Scientist: What surface does this antibody Fv cover on its target, the ACP phosphodiesterase from Pseudomonadota? Here are the sequences.

Target: MNYLAHIYLARHSDDAMVGALLGDFVKVNAQAIYPPEVVQEIQLHRYIDSYTDSHPIVRSAVQLFGEGRRRYAGIVLDVFYDHLLSRRWAQYSSGPKAELIQRFYQAVAQYEPLLPERLRAMLPHMVAQDWLGSYEELASVELAVQRISQRLSRNGHLMREGLLDVRAHYDTLAAGFDQFFPQLIRFAEQKRSSMRLLPLIAEASE

Starting design: VH: QVQLVQSGAEVKKPGSSVKVSCKASGGTFSTYDIHWVRQAPGQGLEWIGRILALLGRTNYNQKFKGRATITADKSTSTAYMELSSLRSEDTAVYYCARGSHNPTYLLLYWGQGTLVTVSS VL: QIQLTQSPSSLSASVGDRVTITCSASSSVSYIYWYQQKPGKAPKAWIYYTDNLESGVPSRFSGSGSGTDYTLTISSLQPEDFATYYCQQHYGNQFTFGGGTKVEIK

Predicted structure:
């Protein structure tokens, strides 16, 4: 899943949303740096991505991409799912999307001294250009895929060409999301609840 | 075990301020929120606010914004709550509380409470 | 701000009775937490993540619910269960308690 979906799944807490973002940036030593809530959501972010990547609906969605582009389909789908969530916002939330996004930007700004360098460099651009608030338009998905593809050493054009597959199969992909995303919501809630059984060393040493 | 020990009972006049302390021991202080919750006689629990000492981050119940000030001293592992412009309605037991490591929103550790009485 | 309405505000029951307490949120929440409080004492954490019992809580207690409607149930009331029960939620940076339900001996 991409940024908006991860933040949505953690919307119950400003600190949880910070952890949800950090899951793409923090690789080691999270509990030495961050509060337990942030550490927990960093770990949950990875469970969410694993569940998404293995889900039959998402695997079927990857098969709608042209051969040679399927390697990049997961990344393109993650961004596209943020677009679908944006267009369906009222189905999934009673509050305004813009209000949640502003809560998130403020929460992440408070963590600036603790952010990994790559995220600290990216964050001013994300906020100034309102990346999360822009996904209602498919053109904004194209811009996001372009930014991601520029980090590839080669074959970036194959990732961007995956947008042709998205346009060609828009309604089929949207129907799949409508079945998948409620299942992902239930998984995230159940997994968060069960994670108390996974030890955090800090509680044992208190 | 994590323990929270609060300062003693206080009697205050209307219009004055009170500052209640909460000393934490038996665990990590700066990475956990310390919450303040009050209970007026015969009434329910009312959240006042919280502080995360690591970042100096505070959040307040809107009802108390402008009157409540929550601070922390990392060197003594002590949190403070100051309530200004006191009224008789502020007569309550004031608790500090800390969350568990999971879920951090479960207020697992509570102080003994501090009775603040506001009377003329 | 999400408000929690507990029902009933008080109830009288006999030892052995099945007791159900409700907590209704003004909008959908992810989790409800429950606390037990006896007179003159700080609240005790009781149920977390809607349906998980805190350590030392007897198995006669259970929690359930989703969305806006949540319950705490005591399957066979015992003398030590007479207390006030509070539900709690958080959203963003705000914590909200229900008004409480006092359980008394009939």
């Amino acid at each position: 899943m991409n940024y908006l979906a991860h933040i949505y799944l953690a919307r119950h807490s400003d600190d949880a949303m910070v952890g949800a973002l950090l899951g793409d940036f923090v690789k080691v030593n999270a509990q030495a740096i961050y509060p337990p809530e942030v550490v927990q959501e960093i770990q949950l972010h990875r469970y969410i991505d694993s569940y998404t990547d293995s889900h039959p609906i998402v695997r079927s969605a990857v098969q709608l991409f042209g051969e040679g582009r399927r390697r990049y389909a997961g990344i393109v789908l993650d961004v596209f799912y943020d677009h679908l969530l944006s267009r369906r916002w009222a189905q999934y939330s009673s509050g305004p999307k813009a209000e949640l996004i502003q809560r998130f930007y403020q929460a992440v700004a408070q963590y600036e001294p603790l952010l990994p360098e790559r995220l600290r460099a990216m964050l001013p651009h994300m906020v100034a250009q309102d990346w999360l608030g822009s996904y209602e338009e498919l053109a904004s998905v194209e811009l996001a895929v372009q930014r991601i593809s520029q980090r590839l050493s080669r074959n970036g054009h194959l990732m961007r060409e995956g947008l042709l597959d998205v346009r060609a199969h828009y309604d089929t992909l949207a129907a799949g999301f409508d079945q998948f995303f409620p299942q992902l919501i239930r998984f995230a809630e159940q997994k968060r609840s069960s994670m108390r059984l996974l030890p955090l060393i800090a509680e044992a040493s208190e | 075990q994590v323990q929270l020990v609060q300062s003693g009972a206080e009697v205050k006049k209307p219009g004055s301020s009170v500052k209640v302390s909460c000393k934490a021991s038996g665990g990590t202080f700066s990475t956990y929120d310390i919450h303040w919750v009050r209970q007026a006689p015969g009434q329910g629990l009312e959240w006042i606010g919280r502080i995360l000492a690591l970042l100096g981050r505070t959040n307040y119940n809107q009802k108390f914004k402008g009157r409540a000030t929550i601070t922390a001293d990392k060197s003594t592992s002590t949190a403070y709550m100051e309530l200004s412009s006191l009224r008789s309605e502020d007569t309550a037991v004031y608790y500090c509380a800390r969350g568990s490591h999971n879920p951090t929103y479960l207020l697992l550790y509570w102080g003994q409470g501090t009775l603040v009485t506001v009377s003329s | 701000q999400i408000q929690l309405t507990q029902s009933p505000s008080s109830l009288s029951a006999s030892v052995g009775d099945r007791v159900t307490i409700t907590c209704s949120a003004s909008s959908s929440v992810s989790y409800i937490y429950w606390y037990q409080q006896k007179p003159g004492k700080a609240p005790k954490a009781w149920i977390y993540y809607t349906d998980n019992l805190e350590s030392g809580v007897p198995s006669r207690f259970s929690g359930s619910g989703s969305g806006t409607d949540y319950t705490l149930t005591i399957s066979s009331l015992q003398p030590e269960d007479f207390a006030t029960y509070y539900c709690q939620q958080h959203y963003g940076n705000q914590f909200t308690f229900g008004g409480g339900t006092k359980v008394e001996i009939k």

Colleague: It covers several helices and adjoining loops, where prolines, leucines and a tyrosine lie among charged side chains. Every structure and every effect on binding here comes from computed models of the complex, not from measurement. HC and LC mark the binder's heavy and light chains, and residues without either label are the target's. Numbering is sequential along each chain.

Scientist: What happens with valine in place of HC Leu55?

Colleague: That CDR-H2 leucine rests against the target's Tyr111 and Leu114. Predicted binding is much weaker, and the variant has no reliable bound arrangement. Valine may be too short for that patch as the starting design sits.

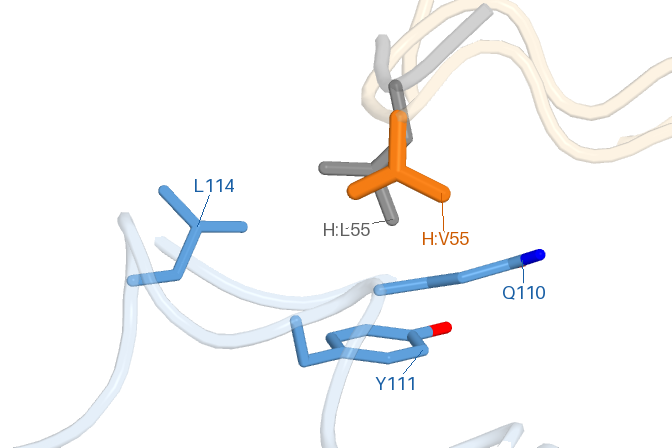
Valine in place of HC Leu55, with the old side chain gray, the new one orange, and target residues Gln110, Tyr111 and Leu114 blue. The close-ups each come from a single predicted structure, whose polar contacts are dashed; a bond that most other predictions lack is treated as absent in the text.

Scientist: And valine in place of HC Tyr32?

Colleague: This CDR-H1 tyrosine lies against Pro36. The calculation strongly disfavors the swap and cannot place the binder with confidence. Aromatic rings stack well on proline, and valine probably cannot supply that broad face.

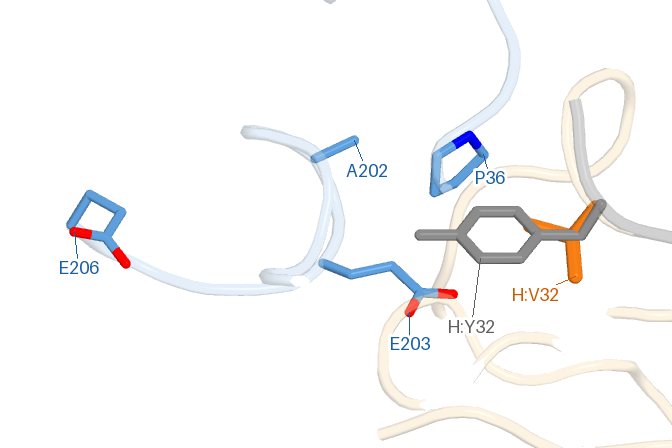
Valine in place of HC Tyr32, with target Pro36, Ala202, Glu203 and Glu206.

Scientist: What about glutamine in place of LC Tyr48?

Colleague: The tyrosine is a framework residue that leans on Arg196. The modelled interaction gets far weaker, leaving the docking uncertain. A flat ring likely supports the arginine better than a flexible amide does.

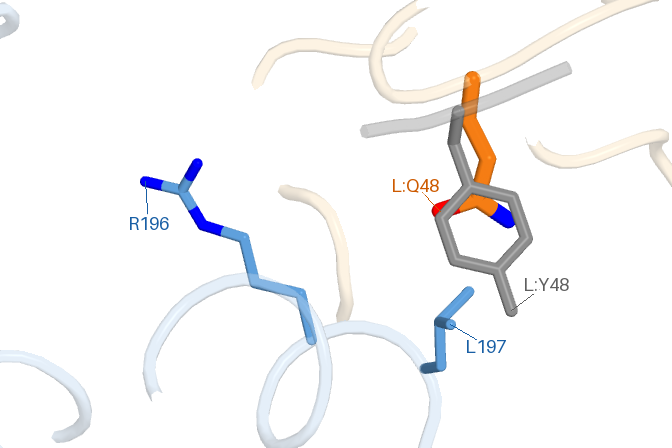
Glutamine in place of LC Tyr48, with target Arg196 and Leu197.

Scientist: How does threonine in place of HC Arg98 fare?

Colleague: This CDR-H3 arginine has no consistent target contact in the starting design. The swap is expected to reduce affinity sharply, and no dependable complex emerges. Contacts don't explain it; perhaps the arginine supports the loop's shape.

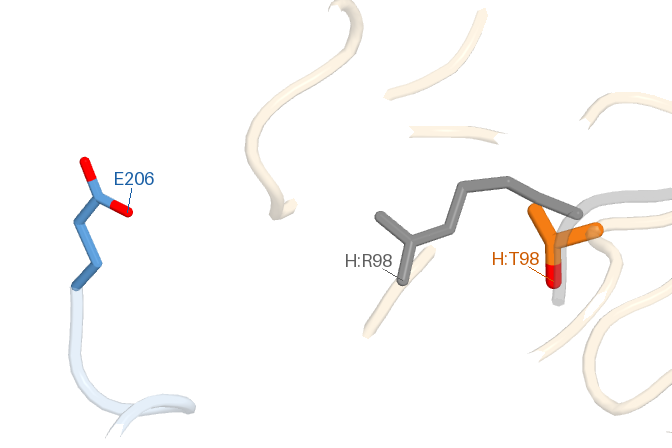
Threonine in place of HC Arg98, with target Glu206.

Scientist: And arginine in place of HC Thr31?

Colleague: The threonine, in CDR-H1, only grazes Pro35 and Pro36. This swap is predicted to improve binding, and the variant becomes the working design. Arginine brushes the whole stretch from Gln31 to Pro36, plus Glu206. Elsewhere, HC Thr28 meets Glu206, HC His101 meets Pro36, and HC Tyr105 moves a hydrogen bond from Glu37 to Asp15. Longer reach and a positive charge near a glutamate may both help.

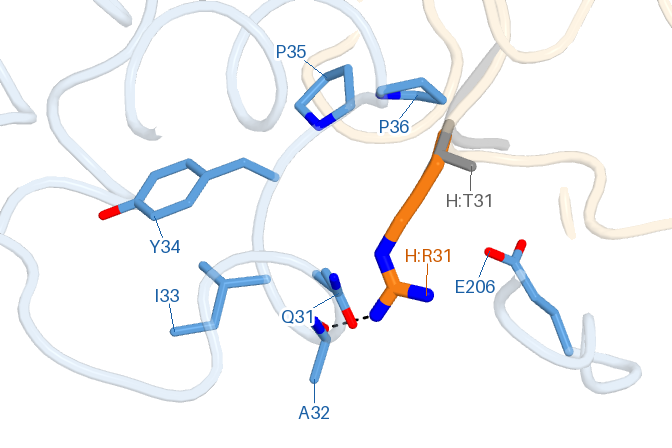
Arginine in place of HC Thr31, with target Gln31 through Pro36 and Glu206.

Scientist: What does valine in place of LC Tyr31 do?

Colleague: That CDR-L1 tyrosine contacts His12 and Arg192, and hydrogen-bonds to the latter. Predicted binding is weaker. Valine keeps no lasting contact, presumably because it lacks both the reach and the hydroxyl.

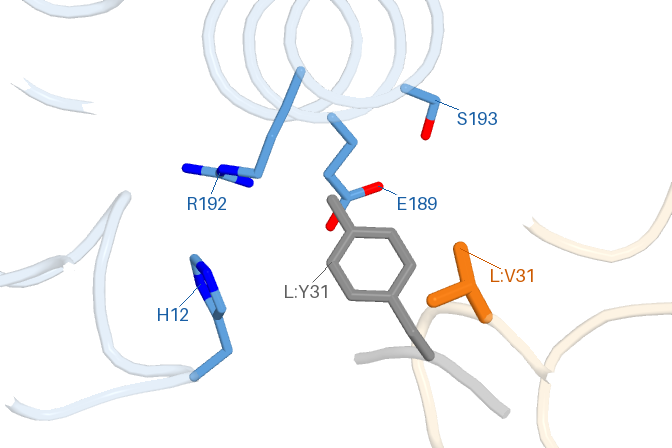
Valine in place of LC Tyr31, with target His12, Glu189, Arg192 and Ser193.

Scientist: And aspartate in place of LC Gly92?

Colleague: The glycine, in CDR-L3, shares a backbone-to-backbone hydrogen bond with His12. The variant is heavily disfavored by the calculation. Aspartate forms a salt bridge with Arg103 but sits near the negative Asp14. LC Tyr31 also loses His12, and HC Tyr105 returns from Asp15 to Glu37. Repulsion, or the loss of glycine's backbone freedom, may outweigh the bridge.

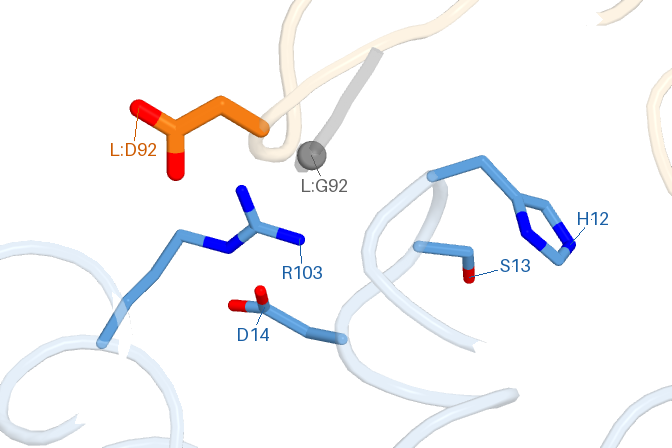
Aspartate in place of LC Gly92, with target His12, Ser13, Asp14 and Arg103.

Scientist: What about serine in place of HC Arg31?

Colleague: The arginine skims Gln31 through Pro36, and Glu206. With serine, the modelled interaction gets weaker. It just reaches the two prolines, as threonine did, and HC His101 loses Pro36, although HC Asn102 settles against Gln40. A short side chain seems to cover too little here.

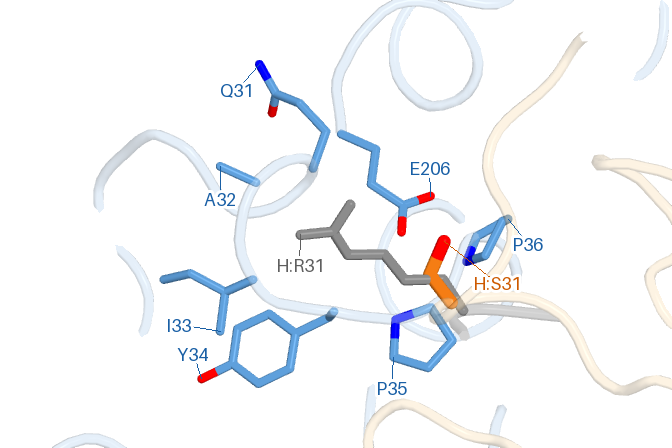
Serine in place of HC Arg31, with target Gln31 through Pro36 and Glu206.

Scientist: And histidine in place of HC Gly26?

Colleague: This CDR-H1 glycine makes marginal contact with Glu203. The swap is predicted to impair binding. Histidine finds no steady partner, so the contacts explain little; the loop may prefer glycine's flexibility.

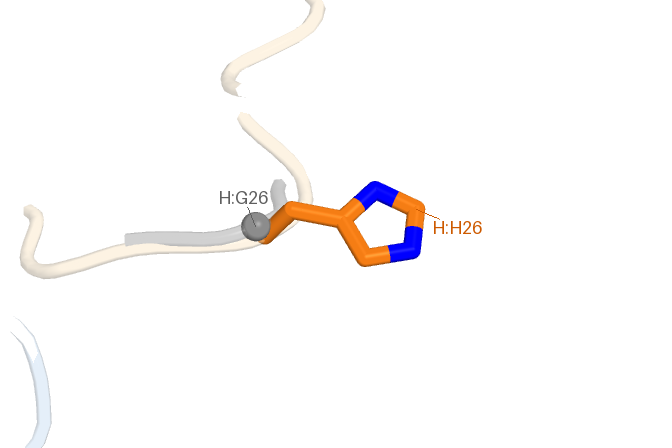
Histidine in place of HC Gly26, with no target residue near enough to draw.

Scientist: Suppose lysine in place of HC Arg31 comes with arginine in place of HC Tyr32?

Colleague: HC Arg31 runs lightly along Gln31 through Pro36, while the tyrosine now contacts Pro36 and hydrogen-bonds to Glu203. Together the swaps are expected to reduce affinity greatly. Lysine hydrogen-bonds to the backbone of Gln31 and Ala32, and the new arginine keeps Pro36 and forms a salt bridge with Glu203. However, HC Leu52 loses Pro35, HC His101 loses Pro36, and HC Ser30 loses its hydrogen bond to Glu206. Looser packing around the prolines may be the cost, but neither swap can be blamed alone.

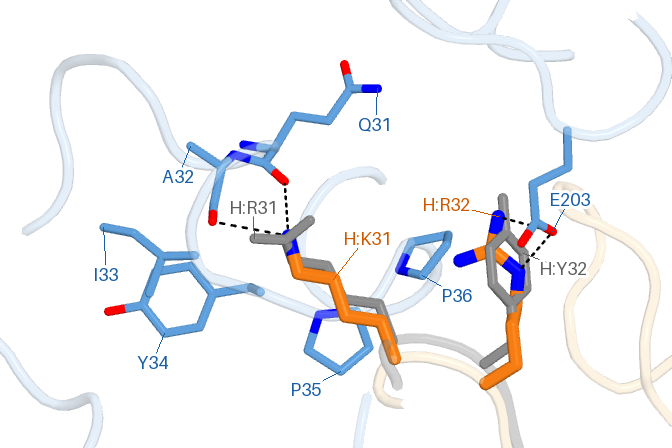
Lysine in place of HC Arg31 and arginine in place of HC Tyr32, with target Gln31 through Pro36 and Glu203.

Scientist: How about isoleucine in place of HC Leu55, with glycine in place of HC Ser100?

Colleague: In the working design, the leucine covers Tyr111, Pro113 and Leu114, and the CDR-H3 serine grazes Arg196. Predicted binding is stronger, so both swaps are carried forward. Isoleucine lies against Gln110 and Tyr111, and glycine has no consistent contact. The binder shifts, with HC Arg31 now pressing on Pro35 and Leu200 and hydrogen-bonding to the Ile201 backbone. HC Asp33 escapes the like charge of Asp15, though HC Arg98 loses a salt bridge with Glu203 and HC Thr104 leaves Pro36. The repositioning may explain the gain, which cannot be assigned to either swap.

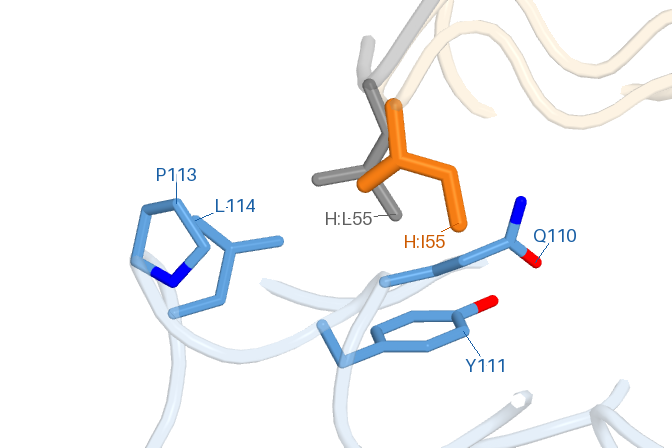
Isoleucine in place of HC Leu55, with target Gln110, Tyr111, Pro113 and Leu114.

Scientist: And threonine in place of both HC Arg31 and HC His101?

Colleague: The arginine hydrogen-bonds to the backbone of Gln31, Ala32 and Ile201, and contacts Pro35 and Leu200. The CDR-H3 histidine nestles among Pro36, Leu197, Pro199 and Leu200, bonding to the backbone of Leu197 and Leu198. The modelled interaction gets much weaker. HC Thr31 merely brushes Pro35 and Pro36, HC Thr101 keeps only Pro36, and the binder shifts, returning HC Asp33 toward Asp15. The larger residues probably tie two target segments together, though their shares aren't separated here.

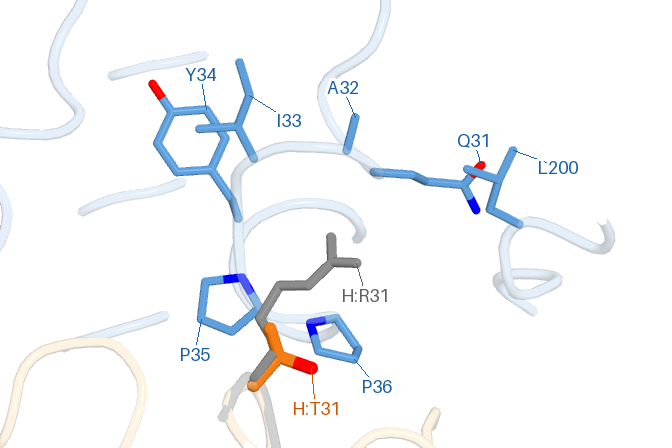
Threonine in place of HC Arg31, with target Gln31 through Pro36 and Leu200.

Scientist: What about histidine in place of HC Arg31?

Colleague: The arginine has those same backbone bonds and lies against Pro35 and Leu200. This swap is predicted to impair binding severely. Histidine only skims Ala32 through Pro36, HC Asp33 again nears Asp15, and LC Tyr49 loses its hydrogen bond to Gln40. A ring apparently cannot replace arginine's long reach and spread of hydrogen-bond donors.

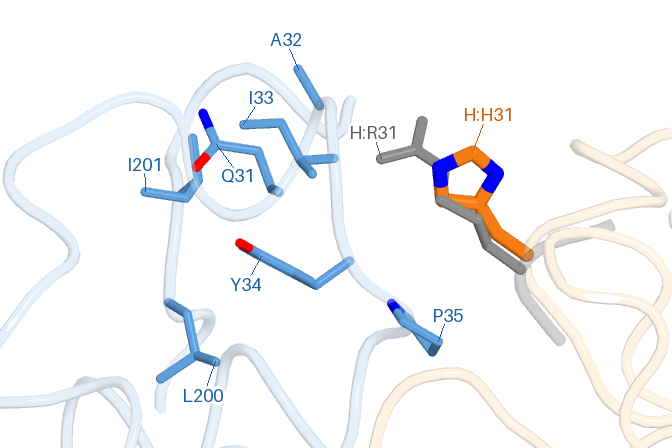
Histidine in place of HC Arg31, with target Gln31 through Pro35, Leu200 and Ile201.

Scientist: And valine in place of HC Ile55?

Colleague: The isoleucine sits against Gln110 and Tyr111. The calculation favors valine, and this becomes the working design. Valine contacts Tyr111 and Leu114, HC Leu54 gains Pro35, HC Arg57 closes on Asp15, and HC Arg50 forms a salt bridge with that aspartate. Some contacts go, including HC Arg31 with Pro35 and light-chain hydrogen bonds to Arg11 and Asp14. Valine here was strongly disfavored in the starting design, so context matters. With HC Arg31 and HC Gly100 present, a smaller side chain may let CDR-H2 settle closer.

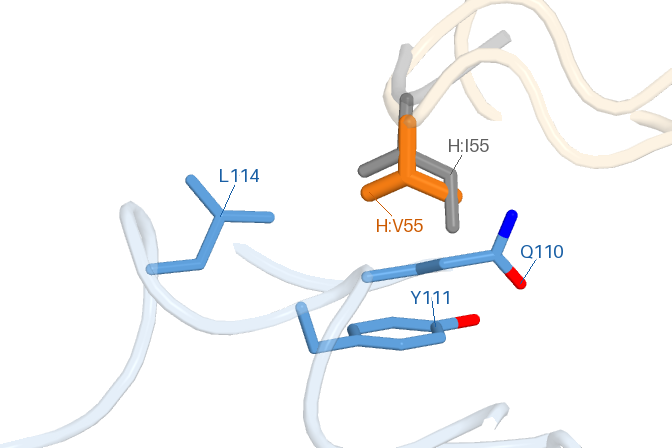
Valine in place of HC Ile55, with target Gln110, Tyr111 and Leu114.

Scientist: Which variant comes out best overall?

Colleague: That one, with arginine in place of HC Thr31, valine in place of HC Leu55 and glycine in place of HC Ser100. Its predicted binding is far stronger than the starting design's, and its interface is modelled with confidence.

Final design: VH: QVQLVQSGAEVKKPGSSVKVSCKASGGTFSRYDIHWVRQAPGQGLEWIGRILALVGRTNYNQKFKGRATITADKSTSTAYMELSSLRSEDTAVYYCARGGHNPTYLLLYWGQGTLVTVSS VL: QIQLTQSPSSLSASVGDRVTITCSASSSVSYIYWYQQKPGKAPKAWIYYTDNLESGVPSRFSGSGSGTDYTLTISSLQPEDFATYYCQQHYGNQFTFGGGTKVEIK

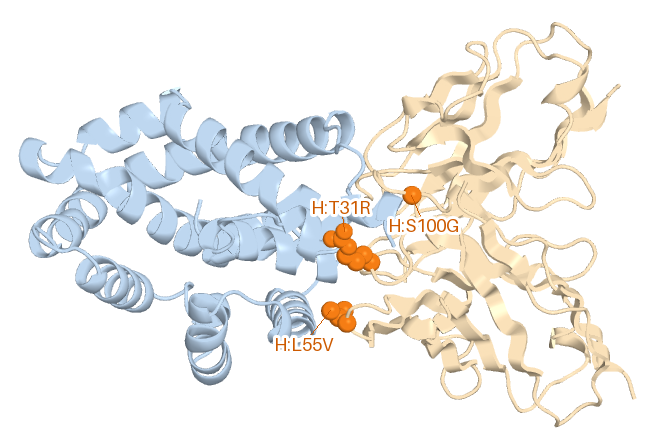
The whole final complex, with the target pale blue, the binder pale orange, and side chains that differ from the start as orange spheres.

Scientist: So what does this target want from a binder?

Colleague: The predictions favor arginine at HC 31, spanning from Gln31 to Leu200, and tyrosines at HC 32 against Pro36 and LC 31 against Arg192. They also favor tyrosine at LC 48, at least in the starting design. HC His101 appears to anchor the Leu197 to Leu200 loop, though it never changes alone. HC 55 suits a hydrophobic residue against Tyr111, with valine preferred once HC Arg31 and HC Gly100 are present, while HC Arg50 and HC Arg57 pair with Asp15.

The predictions argue against shortening HC Arg31, giving up those aromatic rings, or putting threonine at HC 98, and they prefer keeping the glycines at HC 26 and LC 92. A new salt bridge is no assurance of stronger predicted binding when it comes with a nearby like charge or lost packing on the prolines.